Swapping side chains in a nanobody against topoisomerase II

The target is a sequence from a Vibrionaceae topoisomerase II, possibly a single domain of that enzyme. The binder is a 121-residue nanobody.

Target sequence: MPTVIPFPKENAQRTEDTCALTELIKEELMHLSSNEYMINCILERMKPFIASIDYDLSFDVELNDKNEEAMMELIPAVQKLQTRFDGIISDLISERILHEIHLFHIERATKM

Starting nanobody: QVQLVESGGRLVQTGGSLRLSCAASGDTDSIYFVGWFRQAPGKEREFVAAIRWNGPDTYYADSVAGRFTISRDNAKNTVALQMNSLKPEDTAIYYCAAKQRGSPRLGFGYWGQGTQVTVSS

Structure prediction before any mutation:
Amino acid sequence: MPTVIPFPKENAQRTEDTCALTELIKEELMHLSSNEYMINCILERMKPFIASIDYDLSFDVELNDKNEEAMMELIPAVQKLQTRFDGIISDLISERILHEIHLFHIERATKM
Amino acid sequence: QVQLVESGGRLVQTGGSLRLSCAASGDTDSIYFVGWFRQAPGKEREFVAAIRWNGPDTYYADSVAGRFTISRDNAKNTVALQMNSLKPEDTAIYYCAAKQRGSPRLGFGYWGQGTQVTVSS
């Protein structure tokens, strides 16, 4: 059984593949706008932010006769915590996306 | 776990005004954002406006900024979209949608059935 659910780590291909988070953010931006130029500008601006929140909450436990029952009871609680953390981060990303759309339009209107 | 019901869509003339309402029920404590989206025939669904459920922050698409106002009534668990200076290109089915607080999903996961807004010349 895997000990971690949210993000697989066995294939640690992150930055050069435009990580899974970047693709999820792009997908959400496309639901919010058809302006491809804006979407690409926002994605470029968000790169340092995305890199900063790239995280792994995986938890590996070697099961043995001494700890098996306790660890099997603990796994659901750890998975719930991981899911809650992912939700907090998702909330922040979702709000940041809306804010970036707002900022994009302000910056263009000011002709900088 | 969250139900959203839109109302208020109807036929109006260009330049007119219309107020849409979205009633939220069920697990409304779980809502983070409520938004309005619209879809015209043969076009992709597009974002219109969003408001934070427990705060004043609002966001608008360019096409509606300055003409539409999103608001929330805390006592009634409703979100309203006031639409002024309506244009024929505002004709669409308008959907209320909600982003659940704490969901790993980035987008809006709950959707209403839609209400038709038609703006005539």
């Amino acid at each position: 059984m895997p000990t971690v659910i949210p993000f697989p780590k066995e294939n640690a291909q992150r930055t050069e593949d435009t990580c899974a988070l970047t693709e999820l953010i792009k997908e959400e931006l496309m639901h919010l706008s058809s302006n491809e130029y804006m979407i690409n500008c926002i994605l470029e601006r968000m790169k340092p932010f995305i890199a900063s929140i790239d995280y792994d909450l995986s938890f590996d436990v070697e099961l043995n006769d001494k700890n098996e029952e306790a660890m099997m009871e603990l796994i659901p609680a750890v998975q719930k915590l991981q899911t809650r953390f992912d939700g907090i981060i998702s909330d922040l990303i979702s709000e940041r996306i809306l804010h970036e759309i707002h900022l994009f339009h302000i910056e263009r209107a000011t002709k900088m | 776990q969250v139900q959203l019901v839109e109302s208020g869509g109807r036929l109006v003339q260009t330049g007119g005004s219309l107020r849409l309402s979205c009633a939220a029920s069920g697990d409304t404590d779980s809502i983070y954002f409520v938004g309005w989206f619209r879809q015209a025939p043969g076009k992709e669904r597009e974002f219109v406006a969003a408001i934070r459920w427990n705060g004043p922050d609002t966001y608008y698409a360019d096409s509606v900024a300055g003409r539409f106002t999103i608001s929330r009534d805390n006592a009634k668990n409703t979100v309203a979209l006031q639409m002024n200076s309506l244009k024929p290109e505002d004709t669409a089915i308008y959907y209320c949608a909600a982003k659940q607080r704490g969901s790993p999903r980035l987008g809006f996961g709950y959707w209403g059935q839609g209400t038709q807004v038609t703006v005539s010349s």

The target's site is almost entirely helical, with one stretch running from L24 to L32 and another from T83 to R108. It mixes hydrophobic residues such as L32 and L98 with the acids D91 and E95 and several histidines. Numbering is sequential along each chain, with no antibody scheme applied.

All structures and binding outcomes here are computed predictions, and none has been measured. Each candidate carries one or two swaps in the nanobody and is compared with the reference, the best design so far, which begins as the starting sequence.

1. Q: Do Y32D in CDR1 and G107D in CDR3 make the nanobody a weaker predicted binder? A: Yes, far weaker. In the reference, Y32 rests against target D91 and hydrogen-bonds to E95, while G107 grazes target E28. The candidate cannot be placed reliably. Both swaps put a negative charge near target acids, so repulsion is plausible, though neither can be blamed individually.

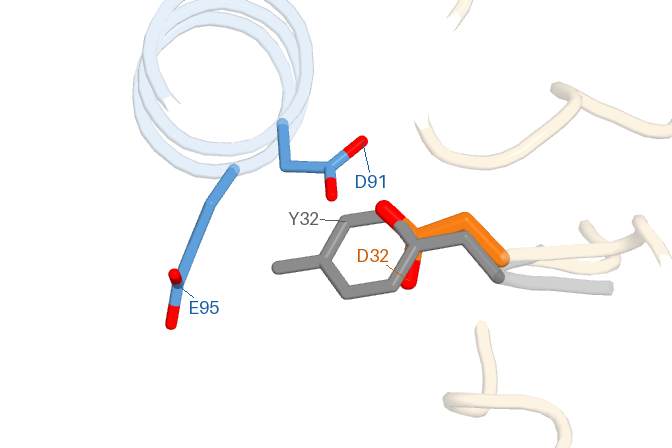
Y32D near target D91 and E95, with the old side chain gray, the new one orange and target residues blue. Dashes in these pictures mark polar contacts in a single prediction; the description keeps to bonds found in a majority of the models.

2. Q: Determine whether predicted binding rises after S103Y and F108R, both in CDR3. A: No, it falls steeply. S103 bonds to target S90 through its backbone, and F108 lightly brushes target E28 and L32. One swap adds bulk and the other replaces a hydrophobic ring with a charge, but no trustworthy complex emerges to show which matters.

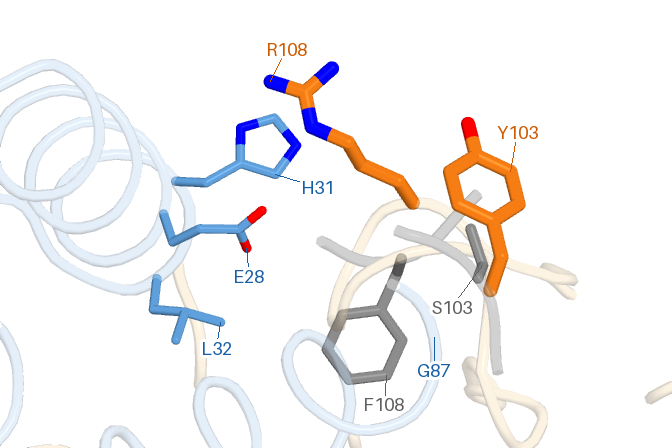
S103Y and F108R with target E28, H31, L32 and G87.

3. Q: How would you characterise the impact of L106P, in CDR3, on the modelled bound state? A: It is essentially unaltered. Leucine sits against target L24, I25, S90 and I93, with a backbone hydrogen bond to S94. Proline, which has no backbone NH, loses that bond but lies against L24, E28, I93 and S94. Binder P104 also loses its bond to target S90. Keeping nonpolar contact with L24 and I93 may be enough. The reference stays.

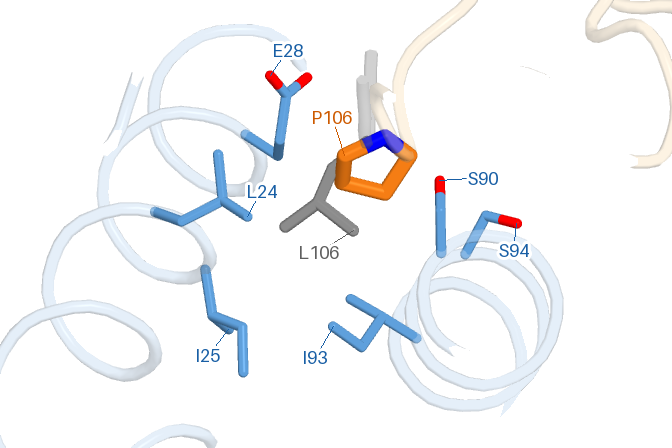
L106P among target L24, I25, E28, S90, I93 and S94.

4. Q: What's the predicted binding verdict on P104N in CDR3? A: Indifferent, with no real change. Proline's backbone hydrogen-bonds to target S90, whereas asparagine only skims T83, D86, G87 and S90. Neither that bond nor the rigid proline ring seems essential.

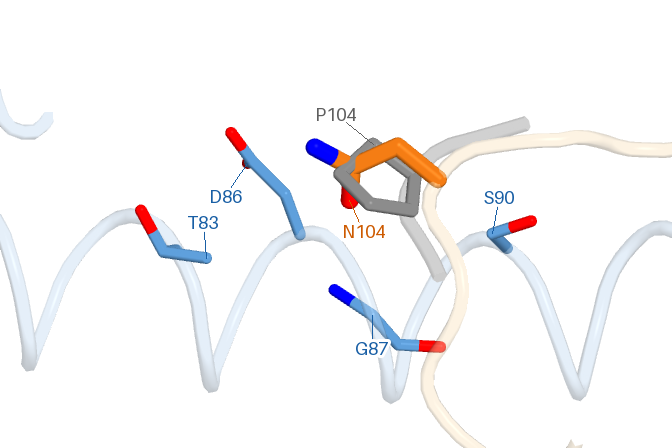
P104N beside target T83, D86, G87 and S90.

5. Q: Are P104H and G107K, both in CDR3, predicted to be gain-of-affinity swaps? A: No, they reduce predicted affinity greatly. The reference has the P104 backbone bond to target S90 and a glancing G107 contact with target E28, but the candidate's placement is too uncertain to read. Both acidic and basic replacements of G107 accompany large losses, so this spot may need glycine's small size or flexibility. Each comes with a second swap, which leaves that uncertain.

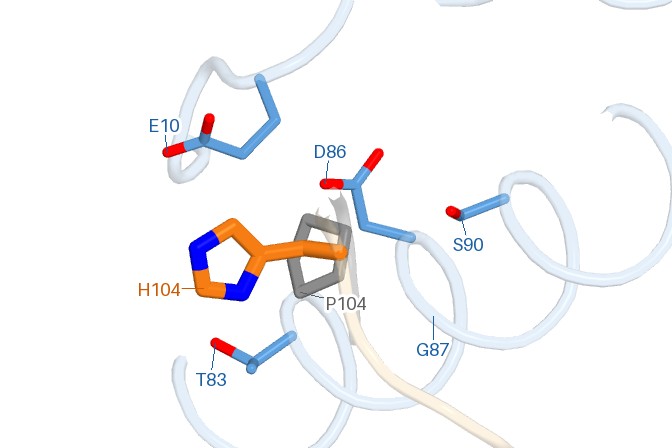
P104H with target E10, T83, D86, G87 and S90.

6. Q: Is the nanobody expected to bind more weakly with F33H in CDR1 and P104F in CDR3? A: No, predicted binding is about the same. Histidine lies against target E95 and L98 just as F33 does, and F104 keeps the backbone bond to target S90. A flat ring at 33 appears to preserve the fit, and 104 has room for a large side chain.

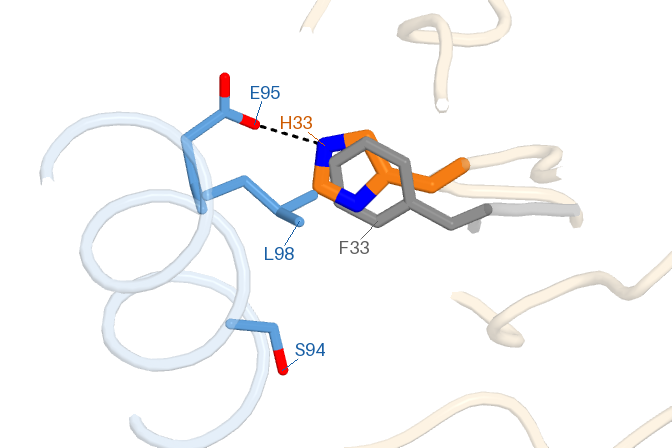
F33H next to target S94, E95 and L98.

7. Q: Determine whether computed binding rises after G102L in CDR3. A: No, it stays flat. Leucine retains glycine's backbone hydrogen bond to target D91 and adds contact with I88, while binder K99 gains a hydrogen bond to target S90. The contacts do not explain why these additions bring no benefit.

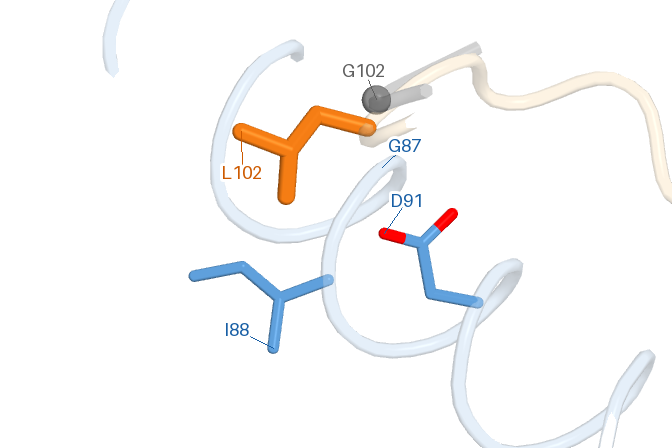
G102L near target G87, I88 and D91.

8. Q: How would you characterise the effect of R105Q, in CDR3, on the predicted complex? A: Its stability hardly changes. Arginine and glutamine both bond to target S90 through the backbone, and binder K99 again picks up a bond to S90. A main-chain contact can survive a change of side chain, and the positive charge here seems dispensable.

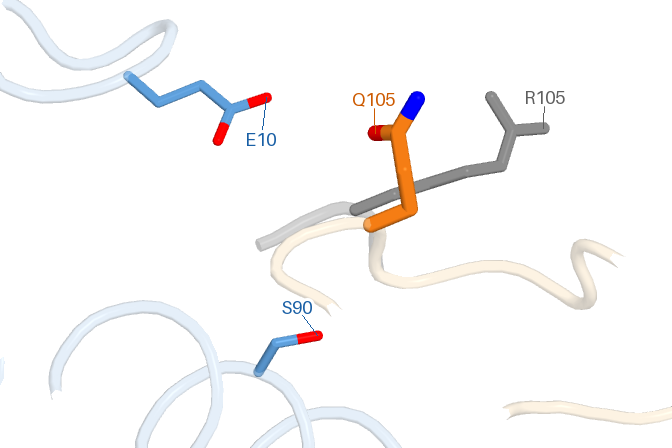
R105Q with target E10 and S90.

9. Q: What's the computed verdict on F33Y in CDR1 with G102D in CDR3? A: Unfavorable, with weaker predicted binding. Tyrosine keeps phenylalanine's contacts with target E95 and L98. D102 keeps the backbone bond to target D91 but brings its own negative charge close to that acid. Since uncharged leucine is tolerated at 102, repulsion is the likelier cause, although the swaps are not separated.

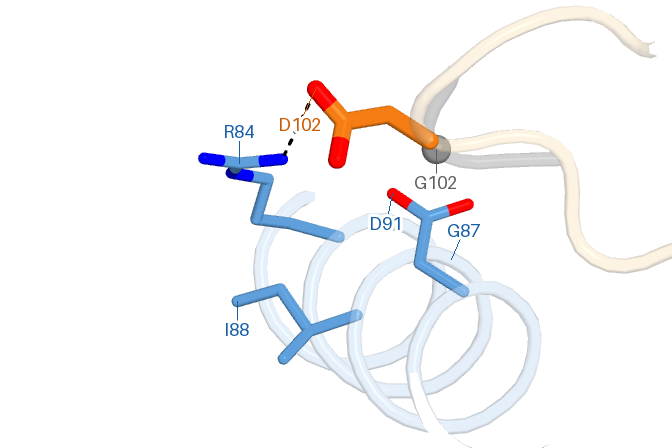
G102D beside target R84, G87, I88 and D91.

10. Q: Do F33W in CDR1 and D57E in CDR2 give a predicted gain of affinity? A: No, they reduce it. Tryptophan holds on to target L98 but loses E95. D57 sits near the like-charged target E95, whereas E57 makes no lasting contact. Binder K99 gains a bond to target S90 and binder P104 loses one. Separating two acids should help, so the bulky tryptophan may fit poorly, but neither swap is tested alone.

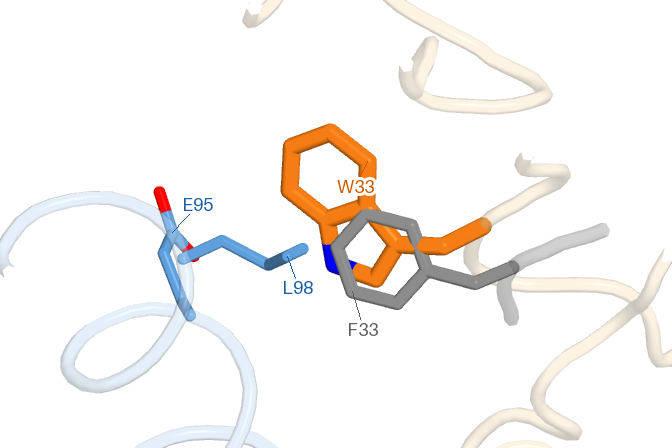
F33W against target E95 and L98.

11. Q: Does S103Y alone, in CDR3, make this a weaker binder in the model? A: No, predicted binding is about unchanged. Tyrosine keeps serine's backbone bond to target S90, though neighboring P104 loses its own. This suggests that the large loss in candidate 2 comes from F108R, alone or in combination with S103Y.

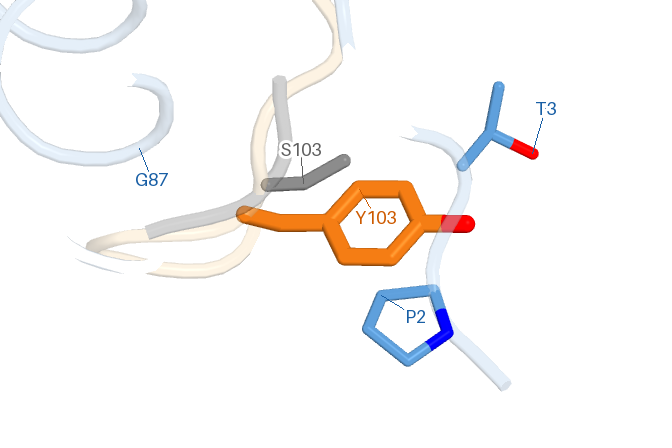
S103Y with target P2, T3 and G87.

12. Q: Determine whether predicted binding rises after Y59W in CDR2 and P104V in CDR3. A: Yes, it rises. Tryptophan keeps tyrosine's contacts with target L98, H99 and H102 and adds a hydrogen bond to H99. Valine keeps the backbone bond to target S90 and meets D86. Binder F33 now touches target S94, K99 bonds to target S90, and the backbone bond to S94 passes from L106 to G107. The broader ring at 59 plausibly helps, but the credit cannot be divided. Both swaps enter the reference.

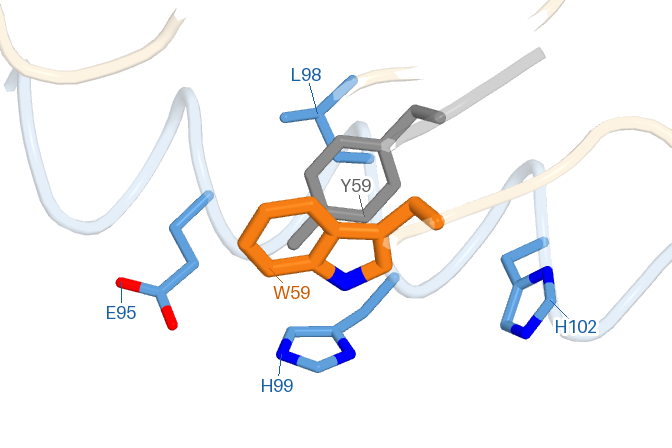
Y59W with target E95, L98, H99 and H102.

13. Q: How would you characterise the impact of Y32P and F33L, both in CDR1, on the modelled bound state? A: It is severely destabilised. The reference's two rings cover target D91, S94, E95 and L98, with Y32 hydrogen-bonding to E95. Without them, no dependable binding position is found. Lost aromatic surface, a loop distorted by proline, or both could be responsible.

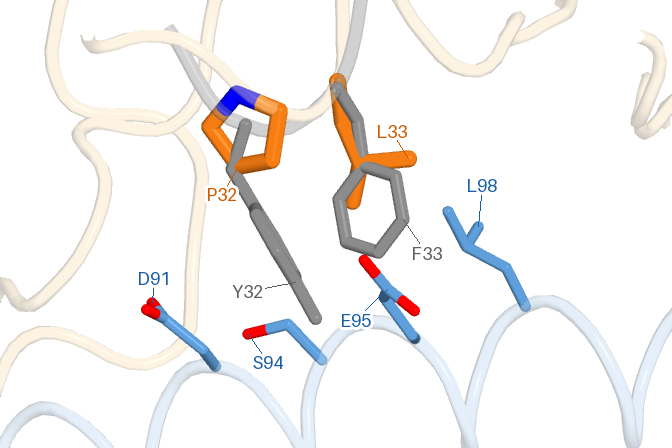
Y32P and F33L near target D91, S94, E95 and L98.

14. Q: What's the predicted binding verdict on W59L in CDR2? A: Strongly unfavorable. Leucine still meets target L98 and H102 and reaches I101, but loses both the contact and the hydrogen bond with H99. Binder Y32 gains contact with target E95, yet F33 and G107 let go of target S94, and framework F47 leaves target L98. Hydrophobicity alone appears insufficient at 59, where tyrosine and tryptophan both offer a broad ring that reaches H99.

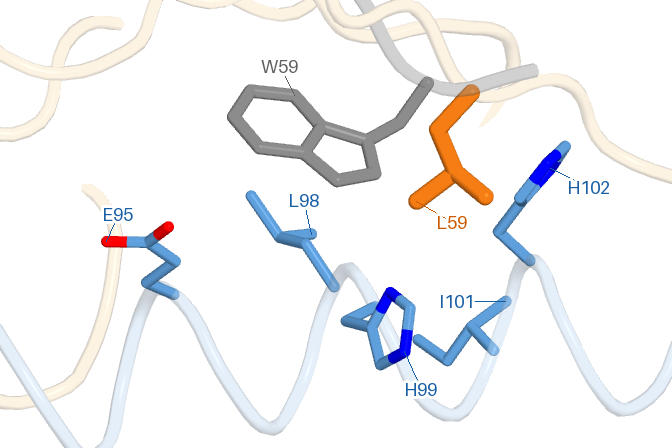
W59L among target E95, L98, H99, I101 and H102.

15. Q: Are F33Y in CDR1 and R52K in CDR2 a gain-of-affinity pair in the model? A: Yes, predicted affinity improves. Tyrosine keeps target S94 and L98 while giving up E95. Lysine preserves arginine's salt bridge to target E95 and also lies against that residue. The two may share this surface better, though their contributions are not separated. The result also strengthens the suspicion of G102D in candidate 9. Both swaps join the reference.

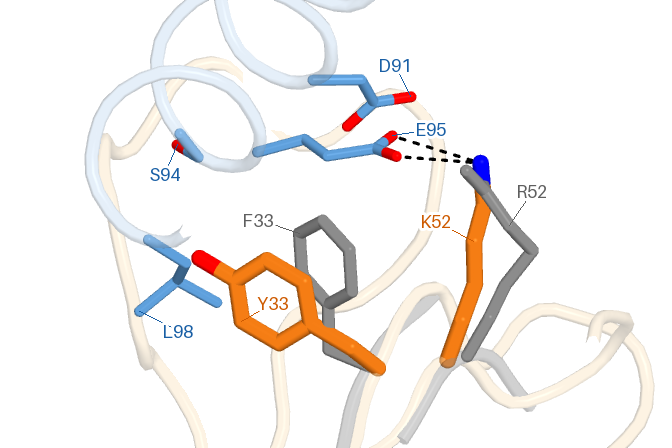
F33Y and R52K with target D91, S94, E95 and L98.

16. Q: Does F108L in CDR3 make the nanobody a weaker predicted binder? A: Yes, much weaker. Leucine keeps phenylalanine's contact with target L32 and adds a backbone bond to E28. Elsewhere, binder K99 loses its bond to target S90, L106 leaves target E28, and the S94 bond shifts from G107 back to L106. The local contacts do not explain so large a drop. The ring may support the shape of CDR3, which would also fit the F108R result.

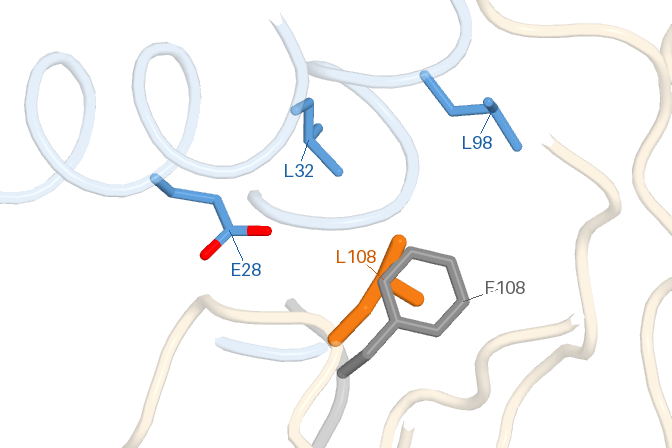
F108L near target E28, L32 and L98.

17. Q: Determine whether computed binding rises after K99R in CDR3. A: Yes, it rises. Lysine forms a salt bridge with target D91, touches S90 and S94, and hydrogen-bonds to S90. Arginine keeps the bridge, lies along D91 and S94, and bonds to S94 instead. Its broad guanidinium group may span the acid and the serine better. In the framework, F47, Y60 and D62 gain contacts with target I101, H102 and H105 respectively. Binder S103 and R105 lose their bonds to target S90, and F108 leaves target L32. This candidate becomes the reference.

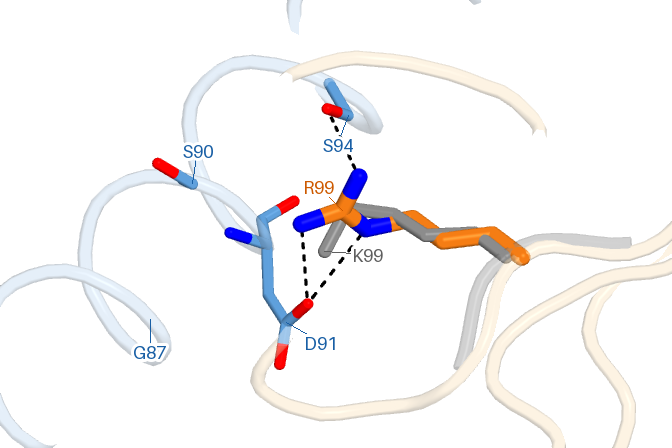
K99R beside target G87, S90, D91 and S94.

The best design overall is candidate 17, carrying F33Y, R52K, Y59W, K99R and P104V. It is predicted to bind far better than the starting nanobody, and its interface is modelled with confidence.

Final nanobody: QVQLVESGGRLVQTGGSLRLSCAASGDTDSIYYVGWFRQAPGKEREFVAAIKWNGPDTWYADSVAGRFTISRDNAKNTVALQMNSLKPEDTAIYYCAARQRGSVRLGFGYWGQGTQVTVSS

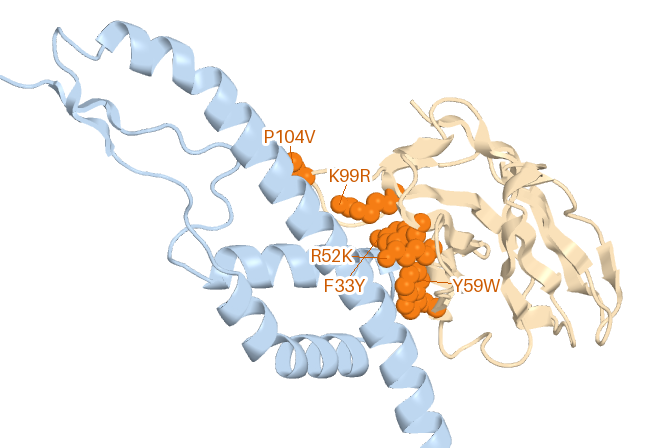
The whole final complex, with the target pale blue, the binder pale orange and side chains that differ from the start as orange spheres.

For this target, the predictions favor positive side chains opposite its acids: arginine at binder position 99 for D91, and a basic residue at 52, here lysine, for E95. They also favor aromatic rings. Binder Y32 covers target D91 and E95, Y33 covers S94 and L98, W59 spans E95, L98, H99 and H102, and F108 ends up against L98. The clearest single-swap evidence is for the rings at 59 and 108 and the arginine at 99.

Binder L106 supplies nonpolar contact with target L24 and I93, and framework F37 and F47 meet target L32, although those two are never varied. Binder positions 102 to 105 work mainly through their backbone and accept a range of side chains.

The predictions argue against leucine at 59 or 108. Less certainly, since the evidence comes from paired swaps, they argue against new acids beside target D91 and E95, removing the CDR1 rings, tryptophan at 33, and charged residues at 107 or 108.